The target was a bacterial acetyl-CoA carboxylase biotin carboxyl carrier protein subunit: MADTKICSDISGSIWKVLVNIGDKIEAEVPLVILESMKMEIPVVSSDPGVVVEIYVAVGDAVAEGDPILLIRE

The starting binder was a 121-residue nanobody: QVQLQESGGGLVQAGGSLRLSCAASGRTDSIVVMGWFRQAPGKEREFVAAILVKYGTTNYADSVKGRFTISRDNAKNTVYLQMNSLKPEDTAVYYCAALVVGHGRGESEYWGQGTQVTVSS

Predicted structure:
Amino acid sequence: MADTKICSDISGSIWKVLVNIGDKIEAEVPLVILESMKMEIPVVSSDPGVVVEIYVAVGDAVAEGDPILLIRE
Amino acid sequence: QVQLQESGGGLVQAGGSLRLSCAASGRTDSIVVMGWFRQAPGKEREFVAAILVKYGTTNYADSVKGRFTISRDNAKNTVYLQMNSLKPEDTAVYYCAALVVGHGRGESEYWGQGTQVTVSS
């Protein structure tokens, strides 16, 4: 099993967290909503898996490259 | 460096539909998100919908979920906003927006000129 760190592509703040640790997730579905330049932008995984860790909470600032989730495939 | 051109606005009766288009031109290869905003008179501009360019994943403001659909034609660098079940409250100028991320140069936002949507009761 491989763990994949989902990192932000852009700077912004966490608007919503849509998953919990232990959730099975599908590829390309919203996991977190990031607010950047007032857009509400979904953060997704390229692959399915199980959420192992969540590094962010609503209201947190993130920079490009910051970890958001850890997904186990 | 990126130009956005909206079209498709107009006057429509409540319950009707409109489809907005937004064509992107210029240096479009660095666009990561495209979306729609709207601004009614005397109100702040509000988020409507966004689409990830790479994955096509969408997100919507609660006020439009189930009624509006954002989509993208990759070949034409064009996004659409299909607006169904329109209400007078949807009356606004609709703006297309694009978020661009440069290589190590941060982020830039680009806006279209807006297209008026008027929903009569």

Numbering runs sequentially along each chain, without an antibody scheme. Every structure and every verdict on binding here was computed, not measured.

The site centred on the target's stretch from Met37 to Val44. Binder Val33, Phe37 and Phe47 gathered around target Met39, while Leu52, Tyr55, Thr57 and Asn59 of CDR2 covered the surface around target Pro42 and Val44. From CDR3, Leu99, Glu107 and Glu109 met target Ile10, Ser11 and Met37. Each design was built on, and compared with, the best so far, called the incumbent.

The first design carried M34I and E107N, and predicted binding improved. Like the glutamate before it, binder Asn107 lay against target Ile10 and hydrogen-bonded to Ser11, but it added a hydrogen bond to target Ser36. A shorter, neutral amide may suit these hydroxyls better. Elsewhere, binder Val32, His103 and Trp111 gained contacts. Position 34 had no steady contact before or after, although an indirect contribution could not be excluded. This design became the incumbent.

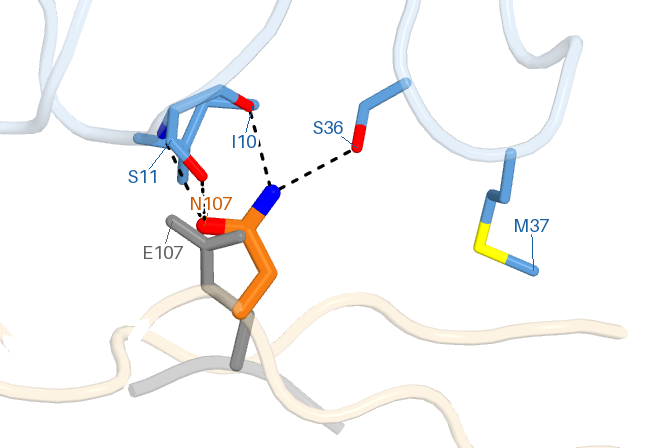
E107N beside target Ile10, Ser11, Ser36 and Met37, with the old side chain gray, the new one orange and target residues blue. The close-ups each come from a single predicted structure, whose polar contacts are dashed; the text goes by what most predictions agree on, which may be fewer bonds.

H103R with E109M greatly reduced predicted binding. In the incumbent, the backbone of His103 hydrogen-bonded to target Glu64, and Glu109 rested on target Met37. The variant could not be placed reliably on the target, so its contacts were unknown and neither edit could be singled out.

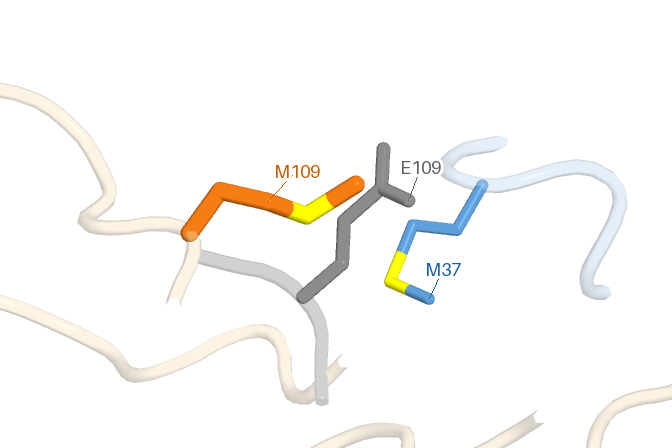
E109M beside target Met37.

Next came G104I and E109D, and predicted binding fell sharply. Binder Gly104 had also offered a backbone hydrogen bond to target Glu64. No dependable complex emerged, but a branched isoleucine might forbid a loop shape that glycine allows, and aspartate has less reach than glutamate toward target Met37.

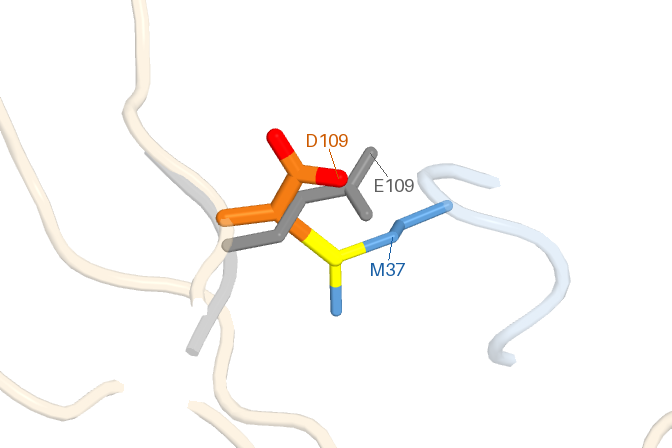
E109D next to target Met37.

Pairing L52I with G102R left predicted binding much reduced. Binder Leu52 had sat on target Pro42 and Val44, while Gly102 only grazed target Glu64. Moving the branch point at 52 could have spoiled a close fit, or arginine could have crowded CDR3, but the modelled arrangement was too uncertain to tell.

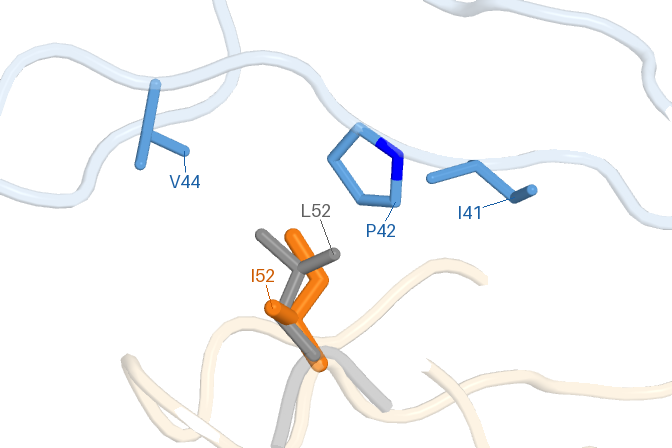
L52I with target Ile41, Pro42 and Val44.

With Y55H and N107W, predicted binding dropped steeply. Binder Tyr55 had covered target Glu28, Val44 and Ser46, and Asn107 had bridged target Ser11 and Ser36. The new contacts were unresolved, though a bulky indole seemed unlikely to reproduce the amide's hydrogen bonds, and histidine offered a smaller packing surface.

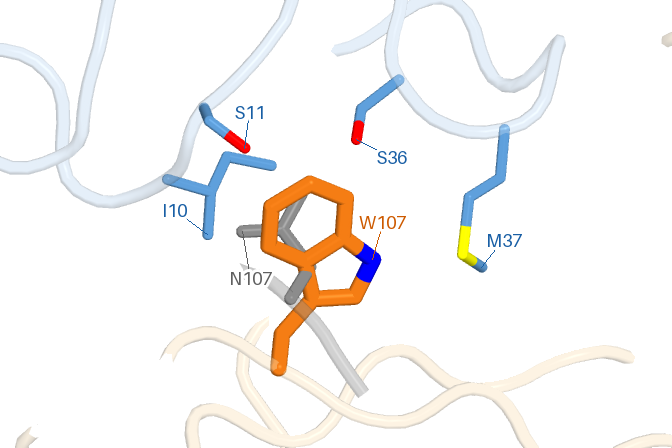
N107W among target Ile10, Ser11, Ser36 and Met37.

The design with V33P and Y55N showed a large reduction in predicted binding. Binder Pro33 kept valine's contacts with target Met39 and Ile41. Asn55 gained a hydrogen bond to target Glu28 but gave up Val44 and Ser46. Its neighbours loosened too: Leu52 left target Val44, and Thr57 lost its bond to the target's Glu28 backbone. The tyrosine may have helped seat CDR2, although proline could also have shifted the binder.

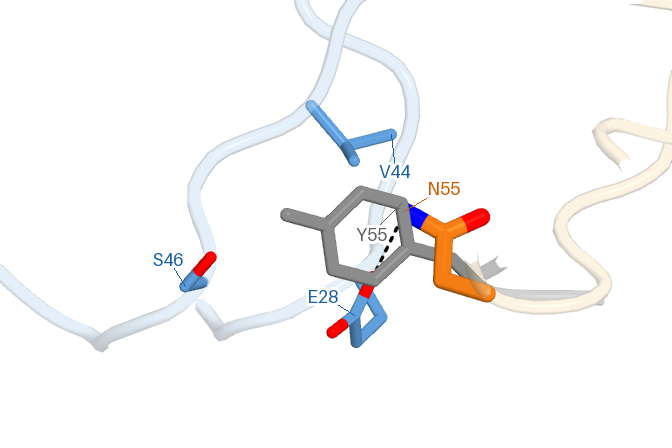
Y55N facing target Glu28, Val44 and Ser46.

L52Q and G102A together reduced predicted binding severely. There was no trustworthy structure to inspect. Glutamine would have brought a polar group to the nonpolar target Pro42 and Val44, while alanine would have restricted the CDR3 backbone. Because Leu52 and Gly102 had again changed together, their effects remained entangled.

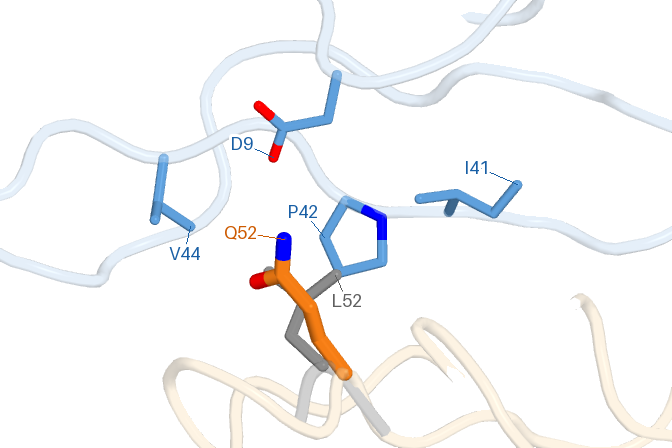
L52Q with target Asp9, Ile41, Pro42 and Val44.

After A97W and G106T, predicted binding was far lower. Binder Ala97 had just brushed target Met37 and Met39, as Gly106 had target Ser11. Light contact need not mean spare room, and the larger side chains may not have fitted, though the variant gave no reliable placement to confirm this.

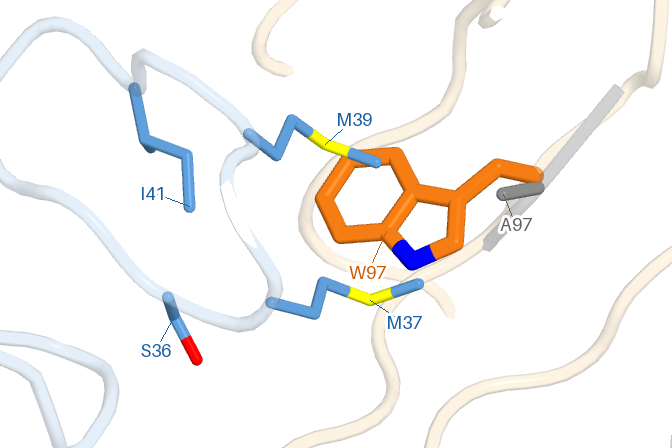
A97W, laid onto the incumbent's pose, near target Ser36, Met37, Met39 and Ile41.

V33A plus L99D brought a steep loss of predicted binding. Binder Val33 and Leu99 had together covered target Met37, Met39 and Ile41. The new interface was undefined, but shrinking one hydrophobic side chain and charging the other plausibly removed packing while forcing a carboxylate away from water.

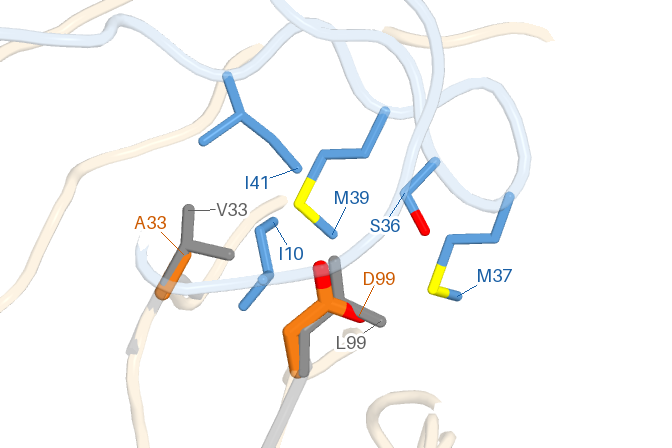
L99D and V33A, laid onto the incumbent's pose, with target Ile10, Met37, Met39 and Ile41.

Combining L99A with the reversion N107E strongly reduced predicted binding. Binder Ala99 still touched target Met37 and Met39. Glu107 kept the hydrogen bonds to target Ser11, but lost the one to Ser36 and put its negative charge near target Glu64. Binder Ala50, His103 and Trp111 also lost contacts. Repulsion was a plausible cause, alongside the smaller side chain at 99.

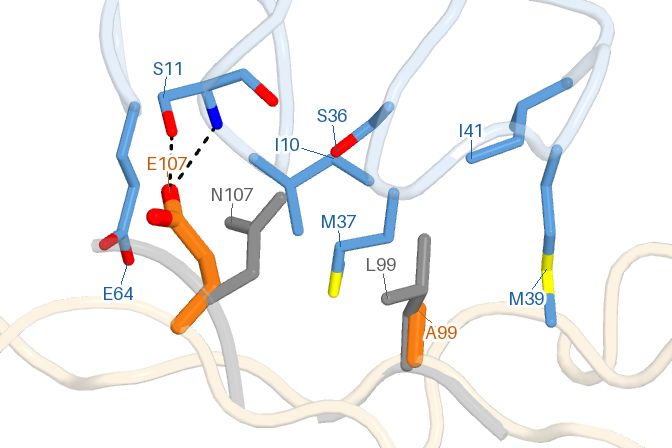
N107E and L99A among target Ser11, Ser36, Met37, Met39 and Glu64.

G35N and Y55D followed, with predicted binding greatly reduced. Binder Gly35 had been at the edge of contact with target Met39, where a side chain might cause crowding. Aspartate at 55 would have replaced an aromatic ring with a negative charge beside target Glu28. Without a credible complex, both explanations stayed tentative.

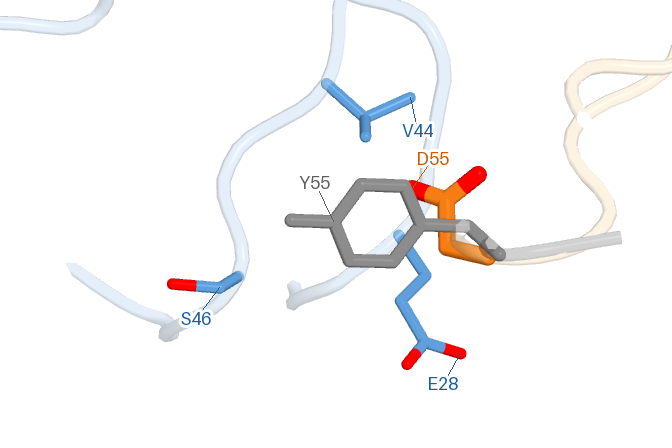
Y55D, overlaid on the incumbent's pose, by target Glu28, Val44 and Ser46.

For A50W with N107S, predicted binding fell a long way. Binder Ala50 had nestled against target Met39, probably leaving too little space for tryptophan, and serine may have been too short to link target Ser11 and Ser36. How this variant would sit was unclear. The incumbent still carried only M34I and E107N.

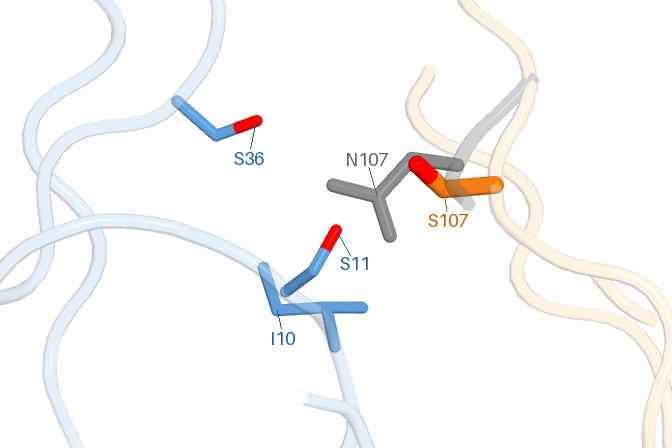
N107S, overlaid on the incumbent's pose, by target Ile10, Ser11 and Ser36.

V32Y and V101K together improved predicted binding. Binder Val32 had contacted only target Ile10; tyrosine kept that contact, extended over target Asp9 and hydrogen-bonded to it. Val101 had scarcely reached target Asp9 and Glu64, whereas lysine lay against Asp9. A hydroxyl and a positive charge both seemed suited to this acidic edge, though their contributions were not separated. Both edits joined the incumbent.

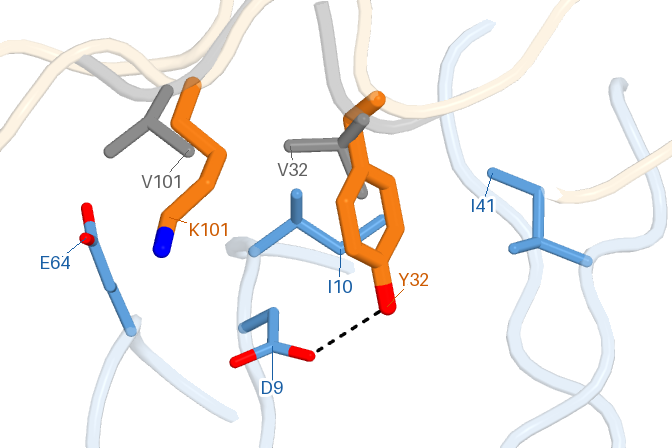
V32Y and V101K with target Asp9, Ile10, Ile41 and Glu64.

With A50S and E109L, predicted binding improved. Binder position 50 traded contact with target Met39 for a hydrogen bond to the Glu40 backbone. Binder Asn59 moved its own bond from that backbone to the Glu40 side chain and gained contact with target Ile33. Leu109 stayed on target Met37, presumably a comfortable partner for a nonpolar side chain. Binder Tyr32 also reached target Ile41, while Tyr55 and Leu99 lost target Ser46 and Met37, respectively. The pair was carried forward and shared the credit.

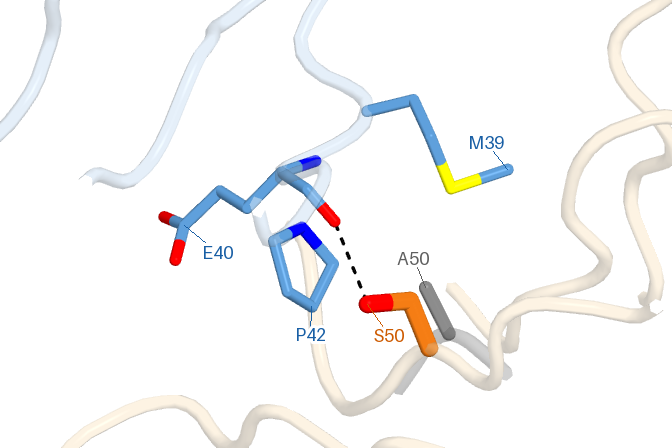
A50S alongside target Met39, Glu40 and Pro42.

Y32H and G35R cut predicted binding heavily. Binder Tyr32 had spanned target Asp9, Ile10 and Ile41, which histidine might not manage, and arginine at 35 would have added bulk and charge near target Met39. As in the earlier design that replaced Gly35, no convincing complex was obtained, and the accompanying edit clouded the cause.

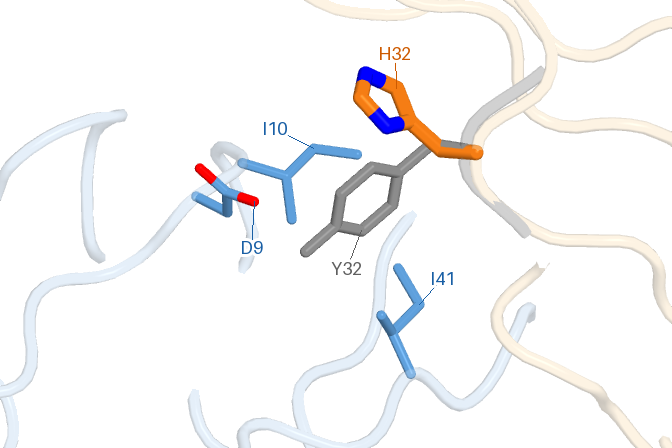
Y32H, laid onto the incumbent's pose, near target Asp9, Ile10 and Ile41.

N107S with S108L reduced predicted binding, though less drastically. Binder Ser107 lost the hydrogen bonds to target Ser11 and Ser36 and only skimmed Ile10 and Met37. Leu108, like the serine it replaced, hardly met target Met37, and binder Leu99 shifted from target Ser36 and Met39 to Met37. The missing hydrogen bonds were the likeliest explanation, and the incumbent stood.

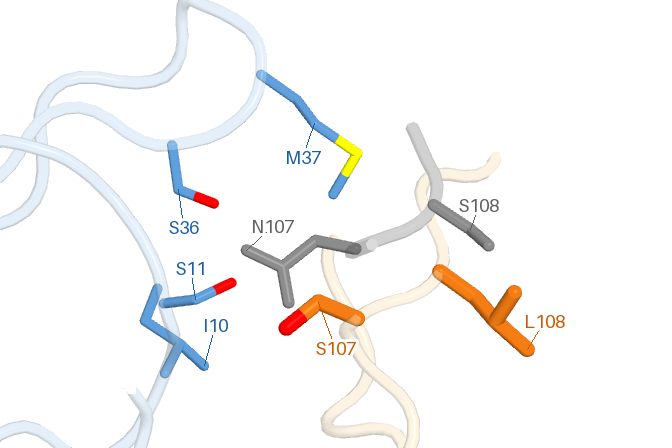
N107S and S108L with target Ile10, Ser11, Ser36 and Met37.

The best design carried V32Y, M34I, A50S, V101K, E107N and E109L, with predicted binding greatly improved over the start: QVQLQESGGGLVQAGGSLRLSCAASGRTDSIYVIGWFRQAPGKEREFVASILVKYGTTNYADSVKGRFTISRDNAKNTVYLQMNSLKPEDTAVYYCAALVKGHGRGNSLYWGQGTQVTVSS

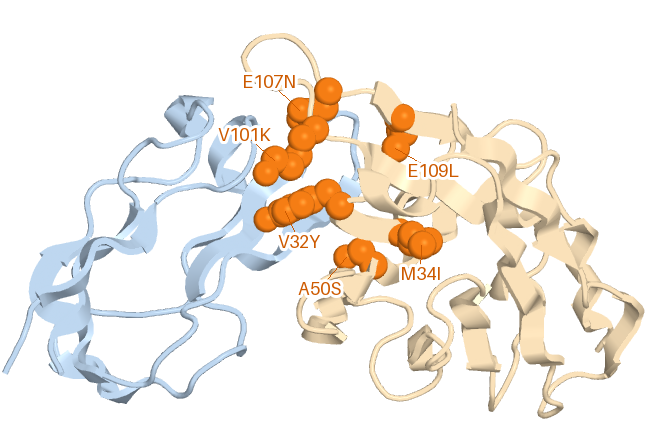
The whole final complex, with the target pale blue, the binder pale orange and side chains that differ from the start as orange spheres.

The predictions favored a binder that covered the target's nonpolar centre: Val33, Phe37, Phe47 and Leu99 around target Met39, Leu109 on target Met37, and Leu52, Tyr55 and Thr57 over the patch formed by target Pro42 and Val44. They also favored neutral polar side chains of suitable length, with Asn107 bridging target Ser11 and Ser36, and Ser50 and Asn59 bonding to target Glu40. At the charged edges of the final model, Tyr32 hydrogen-bonded to target Asp9, Lys101 formed a salt bridge with target Glu64, and binder Glu44 paired with target Lys38.

Since edits came in pairs, the warnings were less certain for any single position. On the binder, the predictions disfavored acidic residues at 55, 99 and 107, tryptophan at 50, 97 and 107, a shortened side chain at 107, smaller replacements for the tyrosines at 32 and 55, and the loss of Leu52, Gly35 or the CDR3 glycines.